# Minibinder design against a carboxymuconolactone decarboxylase-like protein

The target was a carboxymuconolactone decarboxylase-like domain-containing protein from Actinomycetes.

Target sequence: MTKAARVHLSKTFPSVYEKLAALSTEVGQVARDNGIEPLLSELVQMRASQITGCAYCLRVHTKKALALGEATERLTVLPAWREAGLYSERERAALALCEAMTLISDGHVSDEVYEAARAVFSEKEFAALSWVIVSINAFNRVAVTSRYLVDPVPAESPGPAHPGSPDNHAEAPATQPAP

Starting binder: MLEEMKEIIGQMKDVEENGEDEDEMRREIDRLMDEFIDVAQELRREEGGEDEEVESYNLDAADILDKLYHIIL

Folding the sequences together gives this model.
């Protein structure tokens, strides 16, 4: 299926995008330094990306989470996290905050959500986590507005081969997706 | 297993440092990351997942992907 090209926000004004990327790097460092474990950061970024429908963000954060040891089931059940016993009280508080901040115009961050998060997260942890959520929401908007597509990755070879490992390192002719 | 993870990390760093075309970089890092995930998951099954060196490689891979994510988005 061919869709009309859109303005690519990151390529049109790369200096603006570079400042957003620099912000994201700092946000990640602050989170690690202030008690937000990497898997929790990935979990909220996945949830925000599911809500906003950012396919590129979903691919990236799935790969990061799996590399960090996340379970596939926890990612596929995530949209229904309230119904599942797969998430800790800390994770549930973070997810509630993430949903409220992502759907900000649909009820804001209520006192109930805020207080539930503060019961689990210290002042610094809460602020760091909130910045992770702000950051991913910004990237979601850049990607969705630009309509950045997610192309197929080569299928896993038969047998005990590594997934996504083509026959050579050159991507252009052998594995290039055809529009 | 650990040597495979180290080799893949090296290749990911090479893409980050020496890549010139964003679409080619994206495709290569996506492929390498899938390969890394497979090896990391296999190693976790064999060793229980509490190895400090394995965790360090996992963090390195995630960091490289994040940097390249910012480049190609």
């Amino acid at each position: 299926m061919t869709k009309a090209a859109r303005v690519h926000l990151s390529k049109t004004f790369p200096s603006v995008y570079e400042k957003l990327a620099a912000l994201s790097t700092e946000v990640g460092q602050v989170a690690r330094d202030n008690g937000i474990e990497p898997l929790l950061s990935e979990l909220v970024q996945m949830r925000a990306s599911q809500i906003t429908g950012c396919a590129y963000c979903l691919r990236v954060h799935t790969k990061k989470a799996l590399a960090l040891g996340e379970a596939t089931e926890r990612l596929t059940v995530l949209p229904a996290w309230r119904e599942a016993g797969l998430y800790s009280e800390r994770e549930r508080a973070a997810l509630a905050l993430c949903e409220a901040m992502t759907l900000i115009s649909d009820g804001h961050v209520s006192d109930e959500v805020y207080e539930a998060a503060r019961a689990v997260f210290s002042e610094k942890e809460f602020a760091a986590l909130s910045w992770v959520i702000v950051s991913i929401n910004a990237f979601n908007r850049v990607a969705v507005t630009s309509r950045y597509l997610v192309d197929p990755v080569p299928a896993e070879s038969p047998g005990p081969a590594h997934p996504g490992s083509p026959d050579n390192h050159a991507e252009a002719p052998a594995t290039q997706p055809a529009p | 297993m650990l040597e495979e993870m180290k080799e893949i990390i090296g290749q990911m760093k090479d893409v980050e440092e020496n890549g010139e075309d964003e679409d080619e970089m994206r495709r290569e890092i996506d492929r390498l990351m899938d390969e890394f995930i497979d090896v990391a998951q296999e190693l976790r099954r064999e060793e229980g997942g509490e190895d400090e060196e394995v965790e360090s490689y996992n963090l390195d891979a995630a960091d490289i992907l994040d940097k390249l994510y910012h480049i190609i988005l």

All structures and binding changes described here are a computational model's predictions, not experimental observations.

## 1. D34V and Y69Q

This mutant was inferior by the score to the starting design, which remained the template. The model could not place it reliably. In the template, binder D34 formed a salt bridge with target K63, and binder Y69 lay against target Y56 and V60. Removing either the charge or the aromatic ring could have caused the decline.

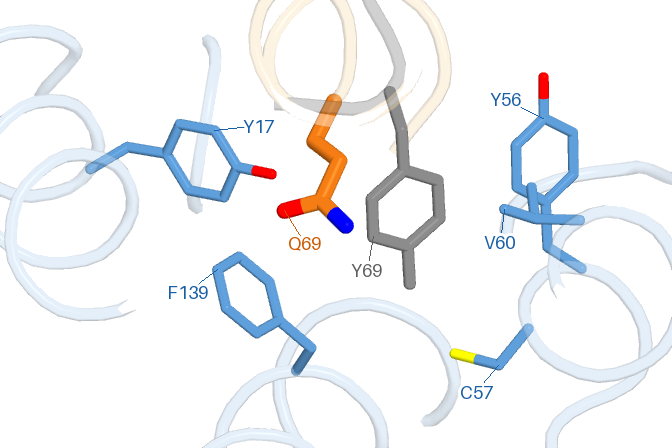
Y69Q near target Y56, V60 and F139, with the old side chain gray, the new one orange and target residues blue. In every panel, a dashed line is a polar contact in that particular model; the description keeps to bonds found in a majority of the models.

## 2. E28D and Q41M

The pair came out level in the prediction and was not kept. Binder position 28 made no lasting contact with either acid. Binder Q41 had only grazed target L66, and methionine found no steady partner. A new hydrogen bond from binder R44 to the target L66 backbone brought no net benefit.

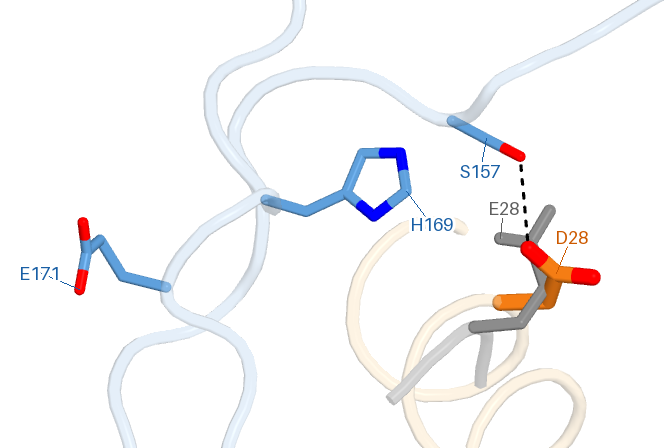
E28D with target S157, H169 and E171.

## 3. E4D and H70M

By the model, this mutant was about as likely to bind as the template, which stayed. Binder position 4 remained out of contact. In helix 3, M70 kept the histidine's contacts with target A21 and F139 and added a backbone hydrogen bond to Y17. The pose shifted, bringing binder R27 and R31 against target P154 and E156. Histidine therefore seemed replaceable.

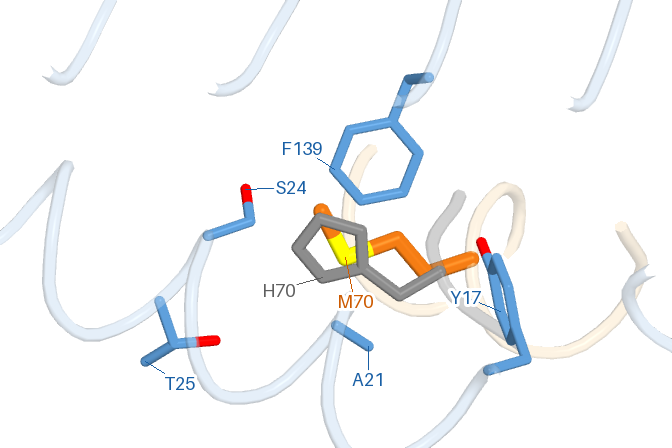
H70M with target Y17, A21 and F139.

## 4. Q11M, D34E and L73Q

These edits came out far behind in the prediction and were dropped. No dependable pose emerged. Binder Q11 had made no steady contact, but the terminal L73 had nestled among target Y17, Y56 and Y148, where a polar glutamine would probably fit poorly. Lengthening binder D34 may also have disturbed its salt bridge to target K63.

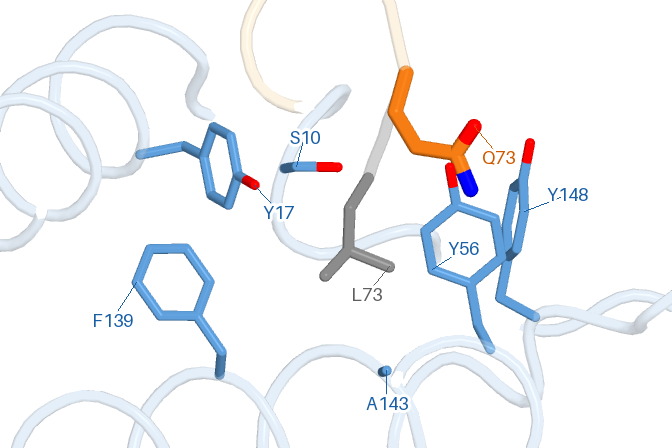
L73Q laid onto the earlier pose, with target Y17, Y56 and Y148.

## 5. E24K, E28Y and D66E

The mutant was much less likely to bind, by the model, and was discarded. Its placement was uncertain. Of the original binder residues, only D66 had held the target steadily, through a salt bridge to K64. Glutamate preserved the charge, so its extra length may have mattered, as may the loss of acids at 24 and 28.

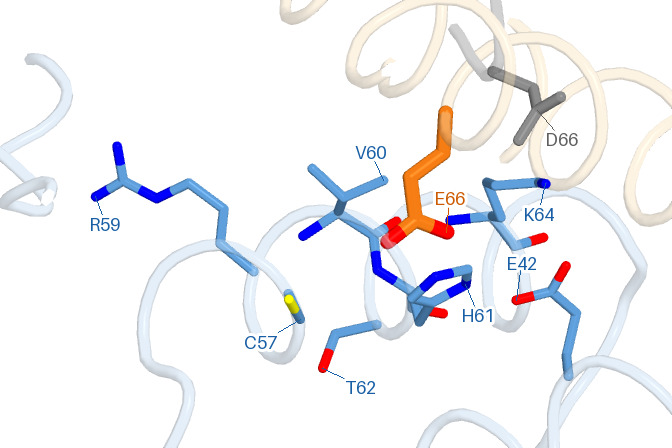
D66E laid onto the earlier pose, with target V60, H61 and K64.

## 6. I37Y and A62E

By the score, this pair was inferior, and the template stood. Binder I37 had fitted against target K63, L66 and A67, and binder A62 against target K64. Both replacements were larger and might have crowded the facing helices, but without a trustworthy pose that remained an inference.

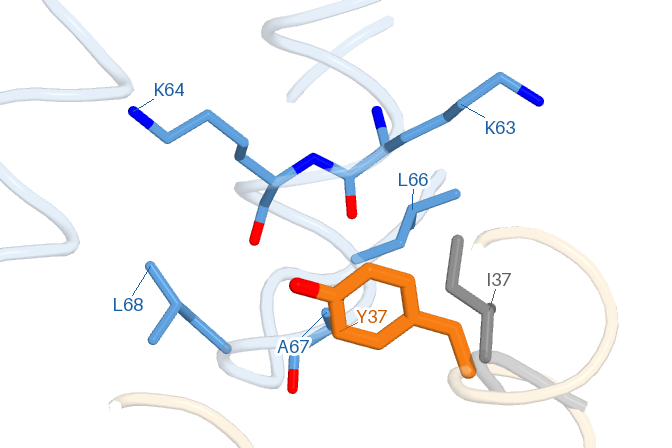
I37Y laid onto the earlier pose, with target K63, L66 and A67.

## 7. E4Q and Y69W

The prediction was essentially unchanged, and neither edit was retained. Binder position 4 again made no contact. W69 preserved the tyrosine's packing against target Y56 and V60 and also reached F139. Binder D30 gained a salt bridge to target K63, and binder L73 a backbone hydrogen bond to target Y148. The site apparently accepted a larger aromatic ring without rewarding it.

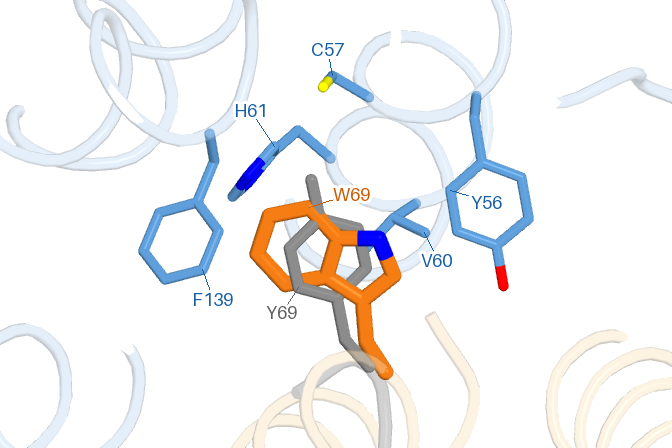
Y69W with target Y56, V60 and F139.

## 8. E47L

This mutant tied with the template by the score and was set aside. Neither glutamate nor leucine at this helix 2 position engaged the target, which probably explained the indifference.

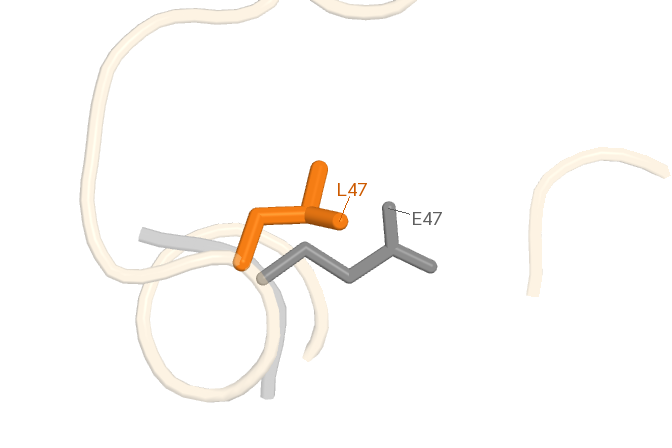
E47L, with no target residue close enough to be drawn.

## 9. N58S

This single edit came out far ahead in the prediction and became the template. In binder helix 3, N58 had hydrogen-bonded to the backbone of target A67 and rested against A67 and L68. Serine kept the bond and the L68 contact but no longer packed against A67. The contacts alone did not explain so large a gain; perhaps the shorter side chain made the same bond with less crowding.

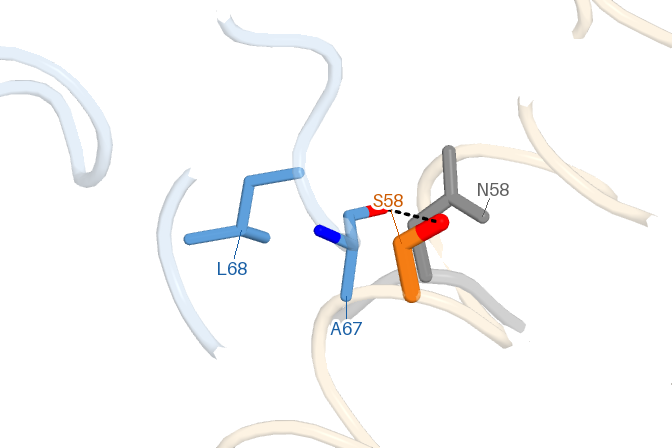
N58S with target A67 and L68.

## 10. Q11R, R31M and I37F

The mutant was far inferior by the score, so the N58S template stayed. Binder positions 11 and 31 lacked steady contacts before and after. F37 touched only target L66, losing the isoleucine's hold on K63 and A67, although binder L65 now met target K63 and K64. Together with mutant 6, this suggested that aromatics fitted poorly at 37, though neither was tested alone.

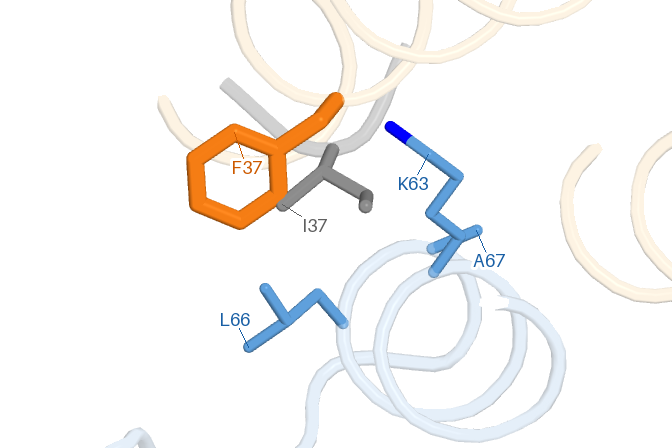
I37F with target K63, L66 and A67.

## 11. R44M

By the model, this mutant was less likely to bind, and arginine was retained. Binder R44 had hydrogen-bonded to the target A67 backbone and lain against L68 and G69. Methionine, whose side chain cannot donate that bond, kept only the G69 contact. The pose shifted, and new bonds from binder Q41 to the backbone of target L66 and E70 evidently did not compensate.

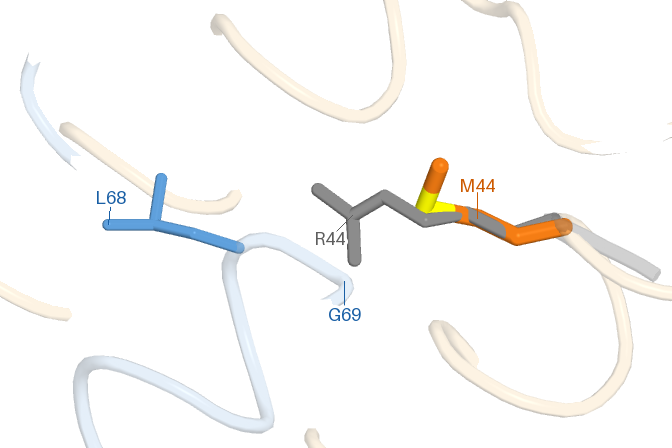
R44M with target L68 and G69, the old binder laid onto the new pose.

## 12. H70L and L73M

This pair was superior by the score and became the template. Binder L70 kept the contacts with target A21 and F139 and added a backbone hydrogen bond to Y17. Binder M73 retained the leucine's contacts, extended to target F139, V142 and A143, and gained a backbone bond to Y148. Binder M33 also met target A67.

The long, flexible methionine plausibly filled the hydrophobic pocket more fully. Similar contacts at position 70 had brought no gain in mutant 3, which pointed toward M73 without isolating it.

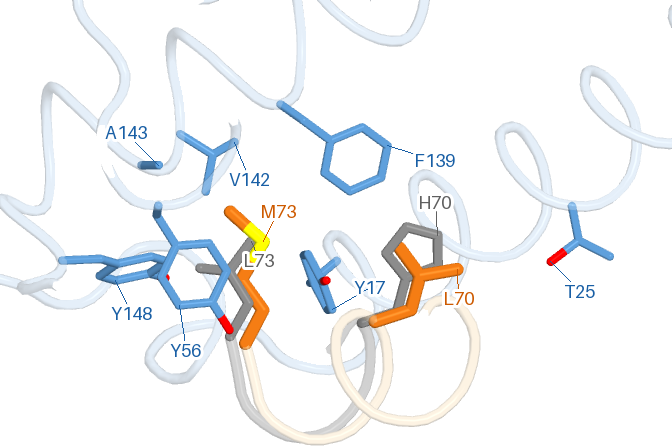
L73M and H70L with target Y17, Y56, F139, V142, A143 and Y148.

## 13. R26Y, R27E and D30G

These edits came out even in the prediction and were not adopted. Binder position 26 traded a salt bridge with target D151 for packing against Y56 and a hydrogen bond to R59. Binder E27 touched target P154 as arginine had. Binder G30 gave up the aspartate's salt bridge to target R59 and most of its K63 contact, while binder L70 lost target A21. The tyrosine's new interactions may have offset these losses.

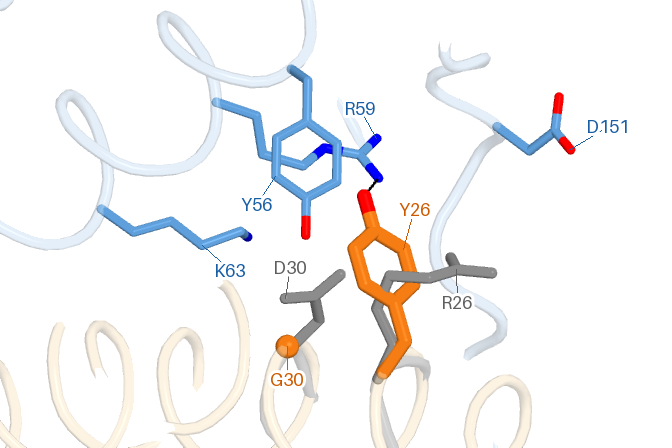
R26Y and D30G with target Y56, R59, K63 and D151.

## 14. L59E, L65Y and I72T

The mutant was more likely to bind, by the model, and became the template. Binder Y65 settled against target V60, K63 and K64, which leucine had only brushed. Binder T72 replaced faint contacts with a backbone hydrogen bond to target K11. Binder E59 lost the leucine's contact with target P38 and scarcely reached L68.

Elsewhere, binder D30 met target V153 and binder R26 lost its salt bridge. Binder M73 drew against target S10 and exchanged its backbone bond to Y148 for one to K11. A broad ring covering valine and the lysines' hydrocarbon stems was a plausible source of the gain, but the edits were not separated.

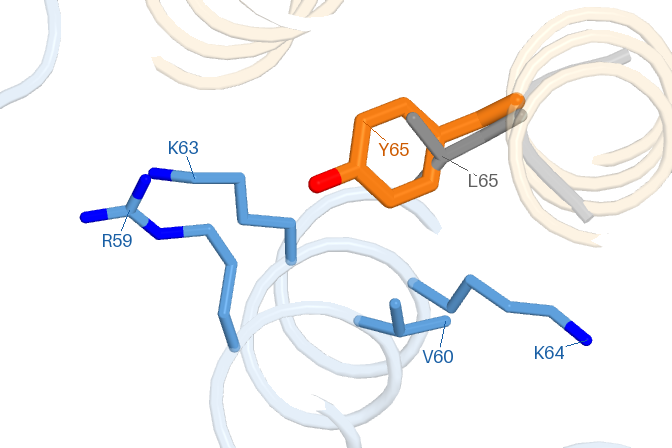
L65Y with target V60, K63 and K64.

## 15. L70H and M73L

Restoring these starting residues came out behind in the prediction, so the template stood. Binder H70 hydrogen-bonded to target Y17, kept F139 and regained A21. Binder L73, however, lost the methionine's packing against target S10, F139, V142 and A143 and its backbone bond to K11. This supported the pair from mutant 12, probably through fuller occupation of the pocket.

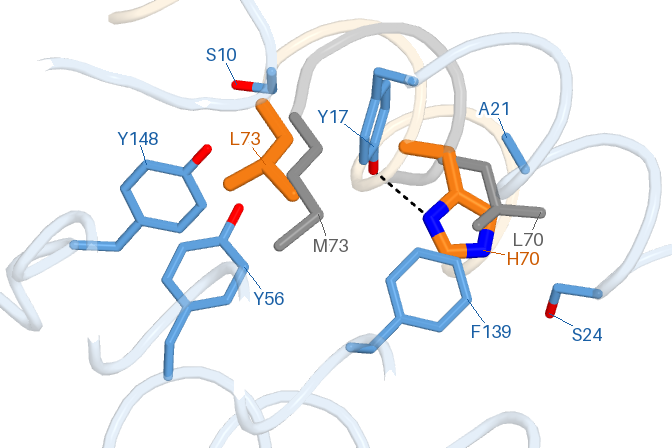
M73L and L70H with target S10, Y17, A21, Y56, F139 and Y148.

## The resulting design and what the target favored

Mutant 14 was the best overall, carrying N58S, L59E, L65Y, H70L, I72T and L73M. It came out far ahead of the start in the prediction, with a confidently modelled interface.

Final binder: MLEEMKEIIGQMKDVEENGEDEDEMRREIDRLMDEFIDVAQELRREEGGEDEEVESYSEDAADIYDKLYLITM

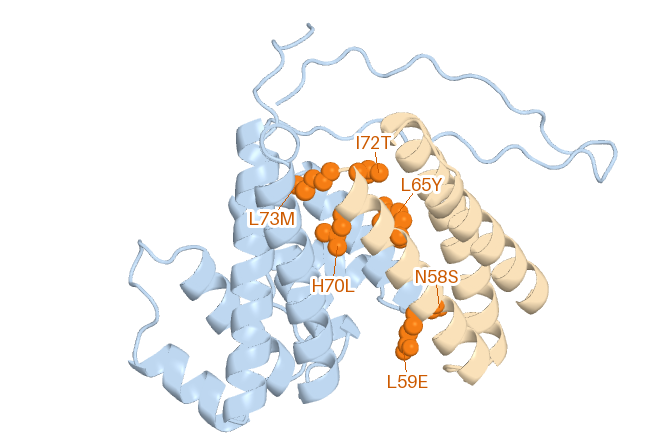
The final complex, with the target pale blue, the binder pale orange and side chains that differ from the start as orange spheres.

The predictions favored a binder whose helices 2 and 3 gripped the target helix running from Y56 to L68. The clearest preferences were at that helix's end: a small hydrogen-bonding serine at binder position 58 and arginine at 44, both engaging the target A67 backbone.

The other preferences were inferred from combined edits. The models favored methionine at binder 73, in the pocket lined by target Y17, Y56, F139, V142, A143 and Y148, with leucine at 70. Aromatics at binder 65 and 69 suited the surface around target V60, and threonine at 72 accompanied a backbone bond to target K11. Isoleucine at binder 37 and alanine at 62 fitted the close approach between helices. Aspartates at binder 34 and 66 paired with target K63 and K64, while the salt bridge from binder D30 appeared replaceable.

The predictions argued against methionine at binder 44 and, less directly, against bulkier residues at 37 and 62, glutamine at 69 or 73, and altering D34 or D66. Edits at binder positions 4 and 47, which made no steady target contact, offered no predicted benefit.